Side-chain replacements in a nanobody against a DinB family protein

A phenylalanine, set on a helix among leucines and small polar residues, marks this site on a DinB family protein from the Bacteroidota/Chlorobiota group. The binder is a nanobody, with three variable loops (CDR1 to CDR3) on a supporting framework. All structures and outcomes here come from computation, and none has been checked by experiment.

Target sequence: MLSTRLFRELYHHMEWADAEVWRAISQTAEAEGDQALHDKLYHTHATQRVFLQLWSGESIDRYDPSRFSSLKEIYEWVQSYHDNATQFLSSLNDADLDNPLLIPWSRMFERALGKPPEPTTLGETLFQVANHTTYHRGQINSRLRELGGEPPLVDYIAWIWGGRPEPVWKSY

Starting nanobody: QVQLQESGGGLVQPGGSLRLSCAASGSSIGRLRMGWYRQPPGKQREWVATIYPEGYILYADSVKGRFAISRDNAKNTVYLQMNDLKPEDTAVYYCNAWKGYKRSWGQGTQVTVSS

In silico complex, binder last:
Amino acid sequence: MLSTRLFRELYHHMEWADAEVWRAISQTAEAEGDQALHDKLYHTHATQRVFLQLWSGESIDRYDPSRFSSLKEIYEWVQSYHDNATQFLSSLNDADLDNPLLIPWSRMFERALGKPPEPTTLGETLFQVANHTTYHRGQINSRLRELGGEPPLVDYIAWIWGGRPEPVWKSY
Amino acid sequence: QVQLQESGGGLVQPGGSLRLSCAASGSSIGRLRMGWYRQPPGKQREWVATIYPEGYILYADSVKGRFAISRDNAKNTVYLQMNDLKPEDTAVYYCNAWKGYKRSWGQGTQVTVSS
């Protein structure tokens, strides 16, 4: 059973994990010049943001990997997402989670799917954002290690065992 | 931020019609995602209809074809036209609006469908 309590927990972990990974990135000298890392960070956080915009009825940002010239700019952009996502989730009720959601970009995938996309709900897309972020965070951490960095332990269960620590967003 | 006031509820016989209004203040509604929910007696609040800033409209299956949501930007008001009302439509009806990442609710208006 989907619940807004579960999603608030998942998104609280997601914010903490994002903050921990960004801290490790900031401590890795080779990260700033790495285009692969830049592109993956942008993609991951752009996806978080466009779904939040869709859910709330805000204007949806254009996808533009060249929008930011530095990791510091992406970092500052990411922090506002998490504040806004927390605010959004605090206004949800369990009754919202089964609401149908019209995703404007879904039709672009008809050829790859071989059929029109099936309908989705708000709750399914909340899961999608958390899952998508986790998937790409794994790729980000792998690249970070290749660059000589130290990926943090950010598993969901490790966050729980550690007492659900609050995210720490220091100056980049 | 956005204040919402519903009106137009009342007692109506099965098969009848009502039009609910949701007057907004504190913000123009033309760029807001807005909608209607209802809470039947003893049940959880349930979604009825949504109108997006672009004009897209979605309805719950239980009201599709009978209810119509609309918006009048000049009056800063959202409407719910309810036709062919049934006893199961009896509920408190709530208007809501999203501005930024916060949702505001009205106080609700009672609709009772009974002989």
């Amino acid at each position: 059973m989907l619940s807004t309590r579960l999603f608030r927990e998942l998104y609280h972990h997601m914010e903490w994990a994002d903050a921990e990974v960004w801290r490790a990135i900031s401590q890795t000298a080779e990260a700033e010049g790495d285009q692969a890392l830049h592109d993956k960070l942008y993609h991951t956080h752009a996806t978080q943001r466009v779904f939040l915009q869709l859910w709330s009825g805000e204007s949806i940002d254009r996808y533009d990997p060249s929008r930011f010239s530095s990791l510091k700019e992406i970092y500052e952009w990411v922090q506002s997402y998490h504040d806004n996502a927390t605010q959004f989730l605090s206004s949800l009720n369990d009754a919202d989670l089964d609401n149908p959601l019209l995703i404007p970009w879904s039709r672009m995938f008809e050829r790859a799917l071989g059929k029109p996309p099936e309908p989705t709900t708000l709750g399914e897309t909340l899961f999608q954002v958390a899952n998508h972020t986790t998937y790409h965070r794994g790729q980000i951490n792998s690249r970070l290690r290749e660059l000589g960095g130290e990926p943090p332990l950010v598993d969901y269960i490790a966050w729980i065992w550690g007492g659900r620590p609050e995210p720490v967003w220091k100056s980049y | 931020q956005v204040q919402l006031q519903e009106s137009g509820g009342g007692l109506v016989q099965p098969g009848g019609s009502l039009r609910l209004s949701c007057a907004a203040s504190g913000s123009s509604i033309g760029r807001l995602r807005m909608g209607w929910y209802r809470q039947p007696p003893g049940k959880q609040r349930e979604w009825v209809a949504t109108i997006y800033p672009e004009g897209y409209i979605l309805y719950a299956d239980s009201v599709k074809g009978r209810f119509a949501i609309s918006r009048d930007n000049a009056k800063n008001t959202v409407y719910l036209q309810m036709n062919d009302l049934k006893p199961e439509d009896t509920a408190v009806y709530y208007c809501n609006a999203w501005k930024g990442y916060k949702r505001s609710w009205g106080q609700g208006t009672q609709v009772t469908v009974s002989s």

Numbering is sequential along each chain, rather than following an antibody scheme. Residues belong to the nanobody unless marked as the target's. Each design is built from the best design so far and compared with it.

1. Y101N replaces a CDR3 tyrosine that lies against target Leu52, Ser56, Glu58, Asn84 and Phe88, with a hydrogen bond between its backbone and that of Phe88. Predicted affinity falls sharply, and no reliable binding pose emerges. A small polar amide probably cannot cover the surface that the ring did. The starting design stays.

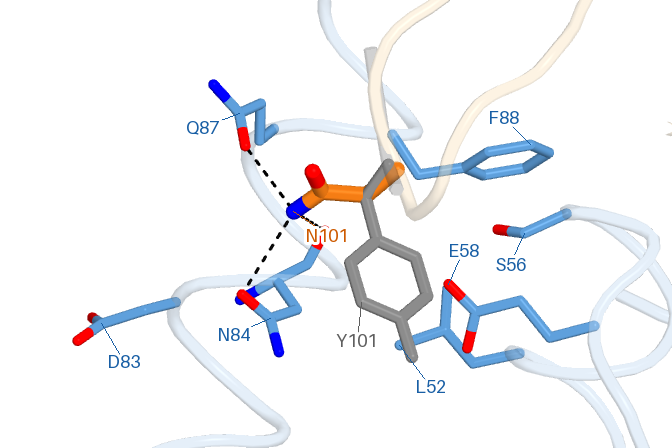
Y101N near target Leu52, Ser56 and Phe88, with the old side chain gray, the new one orange and target residues blue. Throughout, dashed lines are the polar contacts of just the one model drawn; the text goes by what most predictions agree on, which may be fewer bonds.

2. G55D+Y56N+G100N+K102R alters CDR2 and CDR3. Gly55 has no steady contact, Tyr56 rests on target Leu102, the Gly100 backbone hydrogen-bonds to target Glu58, and Lys102 lies against target Gln87. Predicted affinity increases, and all four replacements carry forward. Asp55 stays clear of the target, Asn56 and Asn100 preserve the old contacts, and Arg102 adds a hydrogen bond to Gln87. Leu58 also gains packing on target Leu101. Either new contact could help, but no replacement is tested alone.

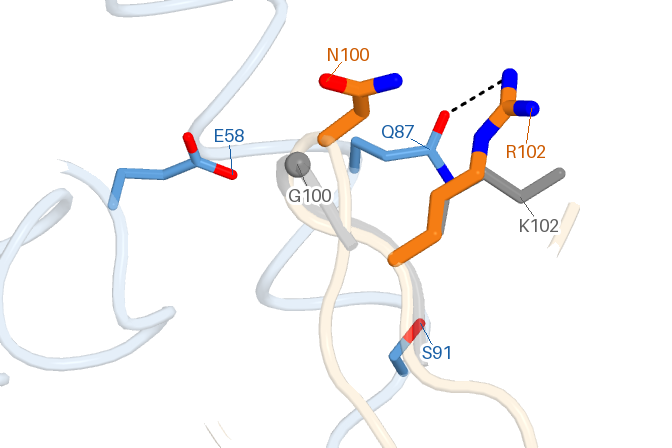
K102R and G100N with target Glu58, Gln87 and Ser91.

3. Y101L puts leucine in place of the tyrosine, which now touches target Leu52, Ser56, Glu58, Asn84 and Gln87 and keeps its backbone bond to Phe88. The design is predicted to bind far more weakly and is dropped. Its position on the target is uncertain. Hydrophobicity alone seems insufficient, perhaps because a branched side chain lacks the ring's reach and flat face.

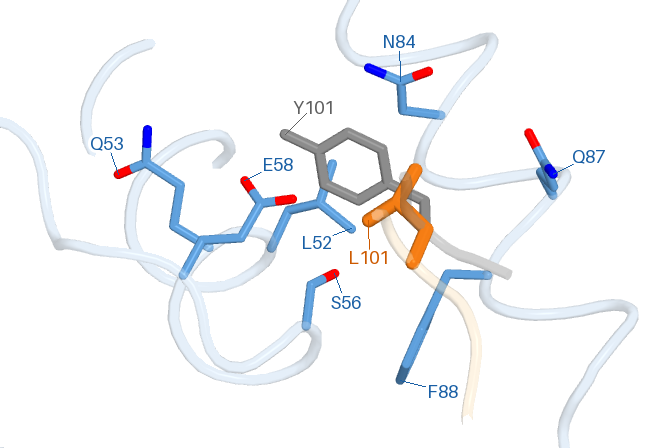
Y101L beside target Leu52, Ser56, Glu58 and Phe88.

4. N56H changes the CDR2 asparagine that rests on target Leu102. Predicted affinity is essentially unchanged, so Asn56 stays. Histidine makes the same contact, while Leu58 loses its packing on target Leu101. Tyrosine, asparagine and histidine all reach Leu102 from here, suggesting a tolerant position.

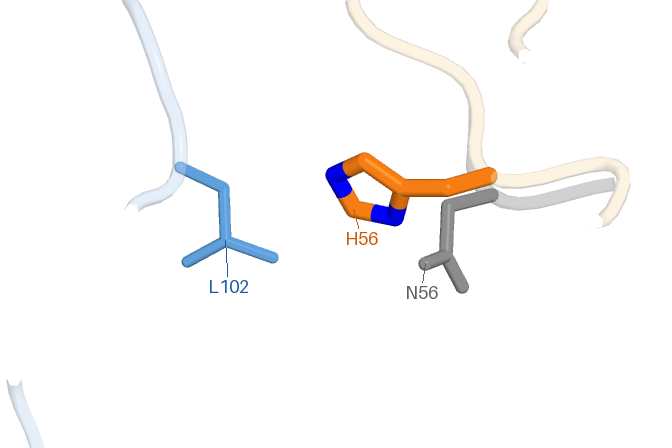
N56H next to target Leu102.

5. Y52T+P53T+W98F combines two CDR2 replacements with a smaller ring in CDR3. Tyr52 only grazes target Leu54 and Leu101, Pro53 sits against target Gly57, and Trp98 covers target Phe88, Ser91 and Leu92. Predicted affinity decreases greatly, and the set is discarded. The model cannot place the nanobody with confidence. Shrinking the tryptophan may leave a hydrophobic patch poorly covered, although the threonines could also be responsible.

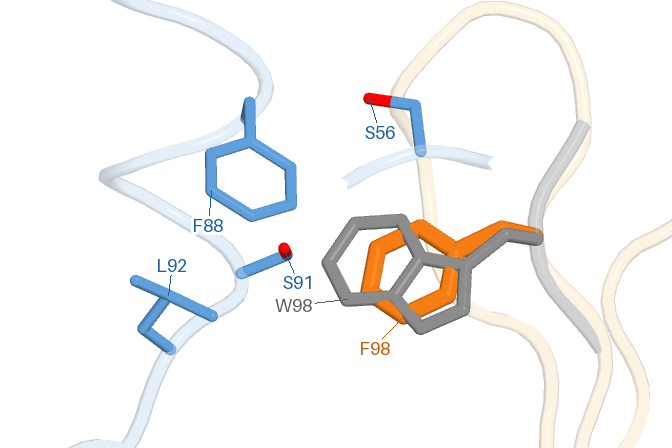
W98F with target Ser56, Phe88, Ser91 and Leu92.

6. Y52T+W98G+R102H changes the lightly touching Tyr52, removes the Trp98 side chain from target Phe88, Ser91 and Leu92, and replaces the arginine bonded to target Gln87. A steep fall in predicted affinity rules it out. No dependable pose remains. Glycine offers no side chain for packing and makes a loop more flexible, a plausible cause that cannot be separated from the other replacements.

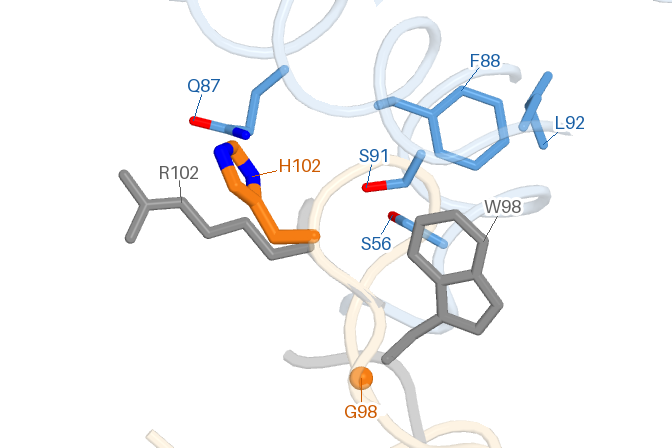
W98G and R102H, overlaid on the earlier design's pose, near target Gln87, Phe88 and Leu92.

7. W98H changes only the tryptophan over target Phe88, Ser91 and Leu92. This design is predicted to bind much more weakly, so Trp98 is retained. The complex has no well-defined arrangement. Here the loss can be assigned to position 98: histidine is aromatic but smaller and more polar, and the patch appears to need a broad hydrophobic ring.

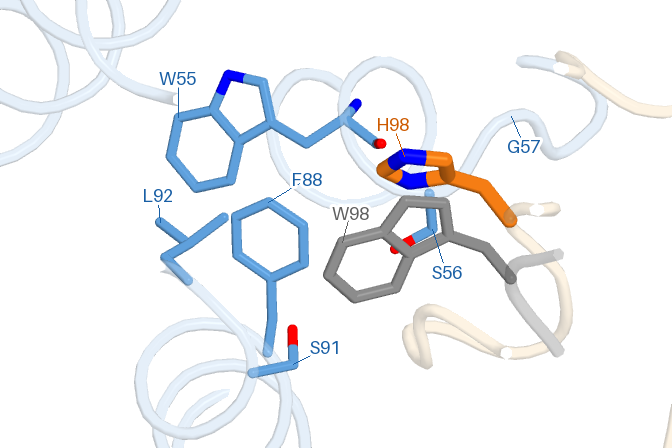
W98H beside target Phe88, Ser91 and Leu92.

8. L58V+R102Y+R103E involves Leu58, which lies along target Pro100, Leu101 and Leu102, and Arg102, which bonds to target Gln87. Arg103 hydrogen-bonds to the backbone of target Ser91 and forms a salt bridge with target Asp96. Predicted affinity falls a long way, and nothing is kept. No convincing pose is found. Glutamate would put a negative charge near Asp96, so repulsion is a likely contributor, though the other replacements may also cost contact.

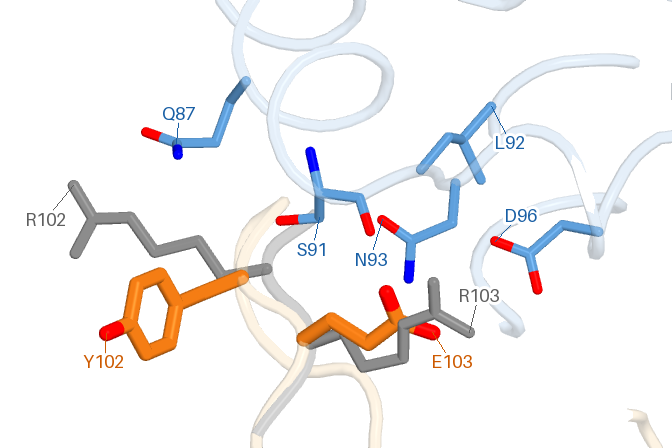
R103E and R102Y, overlaid on the earlier design's pose, with target Gln87, Ser91 and Asp96.

9. R33I+L58I+Y101Q+R103V reaches all three loops. In CDR1, Arg33 bonds to the backbone of target Trp55 and rests on target Ser56. Leu58 lines target Pro100 to Leu102, Tyr101 lies between target Leu52 and Gln87, and Arg103 pairs with target Asp96. The design is set aside after a large decrease in predicted affinity. Its pose is unresolved. Losing both the ring and the salt bridge could explain this, which leaves the isoleucines hard to judge.

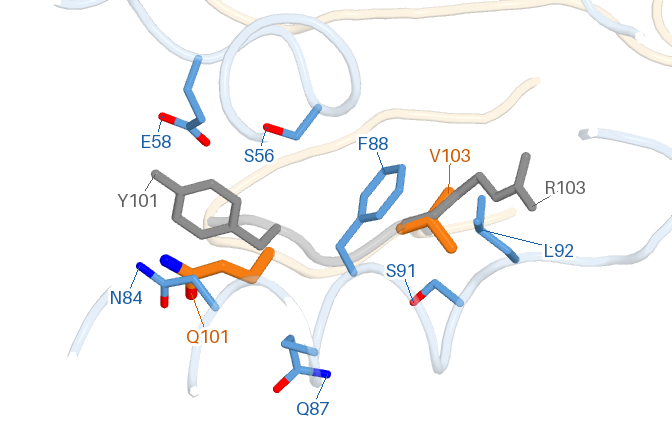
Y101Q and R103V, overlaid on the earlier design's pose, near target Ser56, Phe88 and Ser91.

10. R33L+P53R+I57T replaces the arginine touching target Trp55 and Ser56, the proline against target Gly57, and a CDR2 isoleucine with no steady contact. Predicted affinity rises, making this the best design so far. Leu33 gives up the hydrogen bond but packs on target Ser56 and Gly57, Arg53 extends along target Glu58 and Ser59, and Thr57 brushes target Leu102.

Elsewhere, Asn56 and Leu58 lose packing on target Leu102 and Leu101, respectively, and Arg102 loses its hydrogen bond to target Gln87. A closer fit around target Gly57 may outweigh these losses. Arginine's charge might also suit target Glu58, although no salt bridge appears and the individual contributions are unknown.

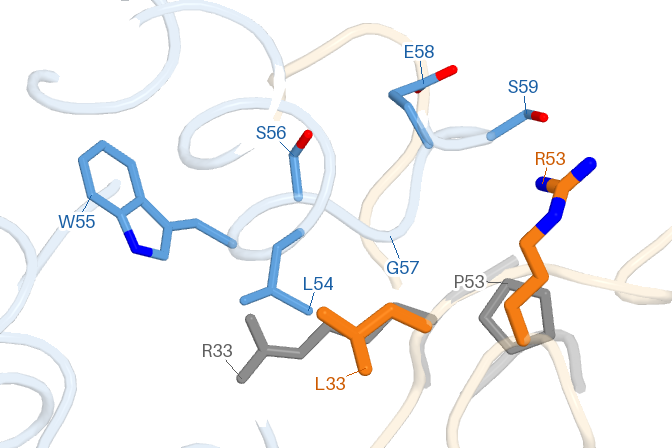
R33L and P53R along target Trp55, Ser56, Gly57, Glu58 and Ser59.

11. R53G+Y101D+R103K removes the side chain along target Glu58 and Ser59, replaces the ring on target Leu52 and Ser56, and changes the partner of target Ser91 and Asp96. The nanobody is predicted to bind far more weakly, and these replacements are left behind. It has no trustworthy placement. Aspartate sacrifices the ring and would bring negative charge near Glu58, which may be enough to obscure whether lysine can serve at position 103.

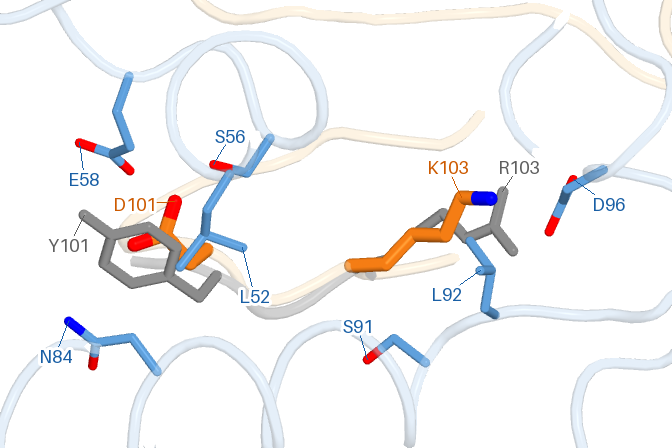
Y101D and R103K, overlaid on the earlier design's pose, with target Leu52, Glu58 and Asp96.

12. Y101R substitutes a long, positive side chain for the tyrosine touching target Leu52, Ser56, Glu58, Asn84 and Gln87. Predicted affinity decreases steeply, and tyrosine stays. The model settles on no clear pose. Even with Glu58 nearby, length and charge apparently cannot substitute for a rigid aromatic ring.

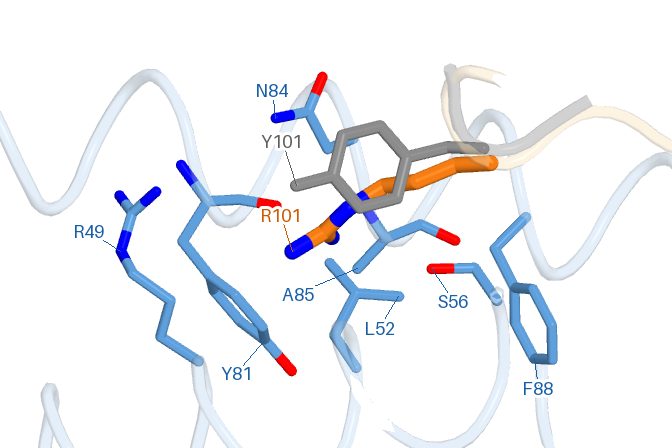
Y101R, overlaid on the earlier design's pose, among target Leu52, Ser56, Asn84 and Phe88.

13. R31N+N100F+R102H+R103Q replaces Arg31 in CDR1, which now only skims target Gly57, and Asn100, whose backbone bonds to target Glu58. It also replaces Arg102 against target Gln87 and Arg103 at target Ser91 and Asp96. Predicted affinity falls heavily, and the design goes no further. The binding geometry is uncertain. Neutral glutamine cannot form the salt bridge, one possible cause among several.

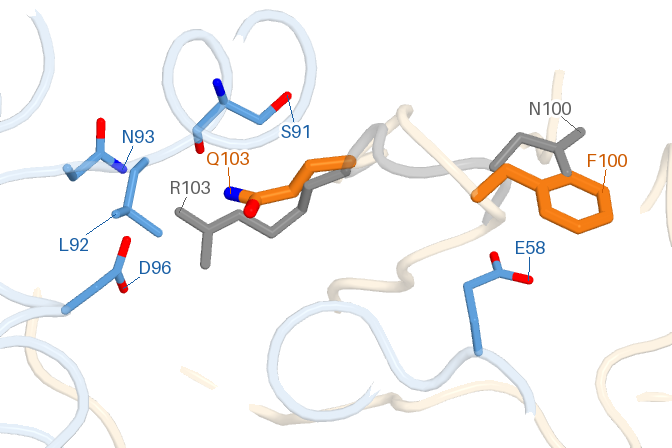
R103Q and N100F, overlaid on the earlier design's pose, near target Glu58, Ser91 and Asp96.

14. R31K+R53Q+N100L+R102F revisits the light touch of Arg31 on target Gly57, the packing of Arg53 on target Glu58 and Ser59, the Asn100 backbone bond to Glu58, and Arg102 against target Gln87. Predicted affinity decreases, so the set is not adopted. Lys31, Leu100 and Phe102 preserve the old contacts, but Gln53 only grazes target Gly57 to Ser59, and Tyr101 loses its backbone bond to target Phe88. These losses may outweigh new packing by Tyr37 on target Asp96 and Arg103 on target Ser91.

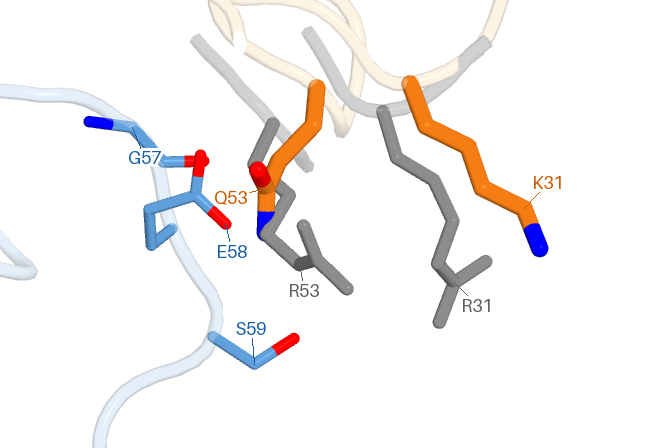
R53Q and R31K beside target Gly57, Glu58 and Ser59.

15. Y52N shortens a CDR2 side chain that has come to rest on target Leu102. The design is predicted to bind more tightly, and the replacement carries forward. Asn52 makes only faint contact with Leu102, while Leu58 regains its packing on target Leu101. Removing the bulky ring may let CDR2 settle better against this target loop, though the contacts alone do not establish why.

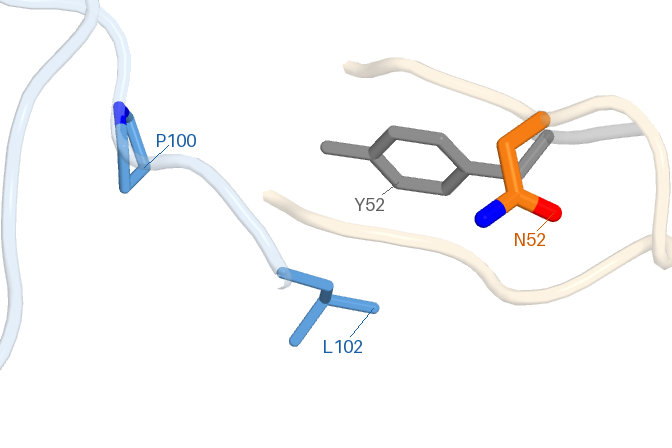
Y52N with target Pro100 and Leu102.

16. Y101F removes just the hydroxyl from the tyrosine touching target Leu52, Ser56, Glu58, Asn84 and Gln87. Predicted affinity holds about level, and Tyr101 remains. Phenylalanine keeps the backbone bond to target Phe88 and all the packing except that on Gln87. Together with the other replacements here, this suggests that the ring matters and the hydroxyl adds little.

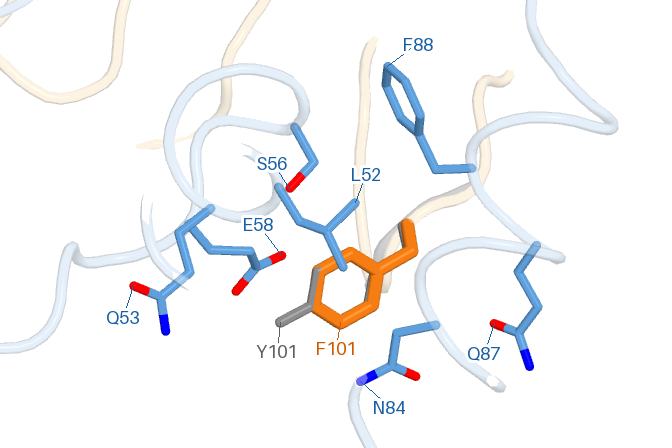
Y101F among target Leu52, Ser56, Glu58, Asn84, Gln87 and Phe88.

Design 15 is the best overall, with a confidently modelled interface and a predicted affinity far above that of the start. It carries R33L+Y52N+P53R+G55D+Y56N+I57T+G100N+K102R.

Final nanobody: QVQLQESGGGLVQPGGSLRLSCAASGSSIGRLLMGWYRQPPGKQREWVATINREDNTLYADSVKGRFAISRDNAKNTVYLQMNDLKPEDTAVYYCNAWKNYRRSWGQGTQVTVSS

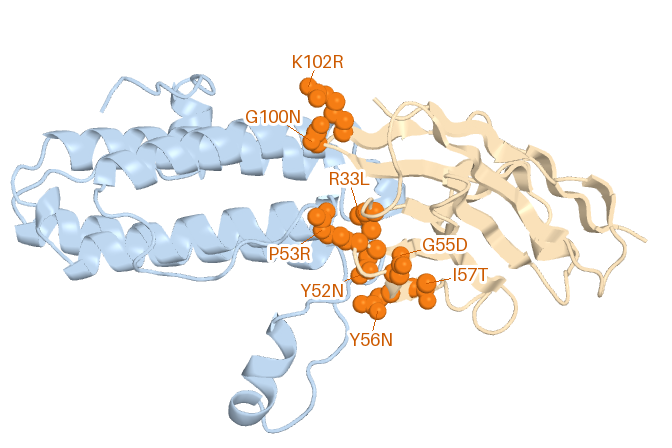
The final complex, with the target pale blue, the nanobody pale orange and side chains that differ from the start as orange spheres.

The predictions favor an interface built on CDR3 rings: tryptophan at 98 against target Phe88 and Ser91, and tyrosine or phenylalanine at 101 against target Leu52 and Ser56. They also support keeping Arg103 opposite target Asp96, although it is never replaced alone. Framework Tyr37 hydrogen-bonds to target Asp96 and Asn99, and Trp47 packs on target Asn99 and Pro100, but neither is varied.

Around this core, the favored design has Leu33 and Arg53 along target Ser56 to Ser59, and Leu58 along target Pro100 to Leu102, with asparagine preferred to tyrosine at 52. Position 56 appears tolerant, and position 100 makes its contact through the backbone. The predictions argue against smaller or more polar residues at 98, non-aromatic residues at 101 and, less certainly, giving up the positive charge at 103.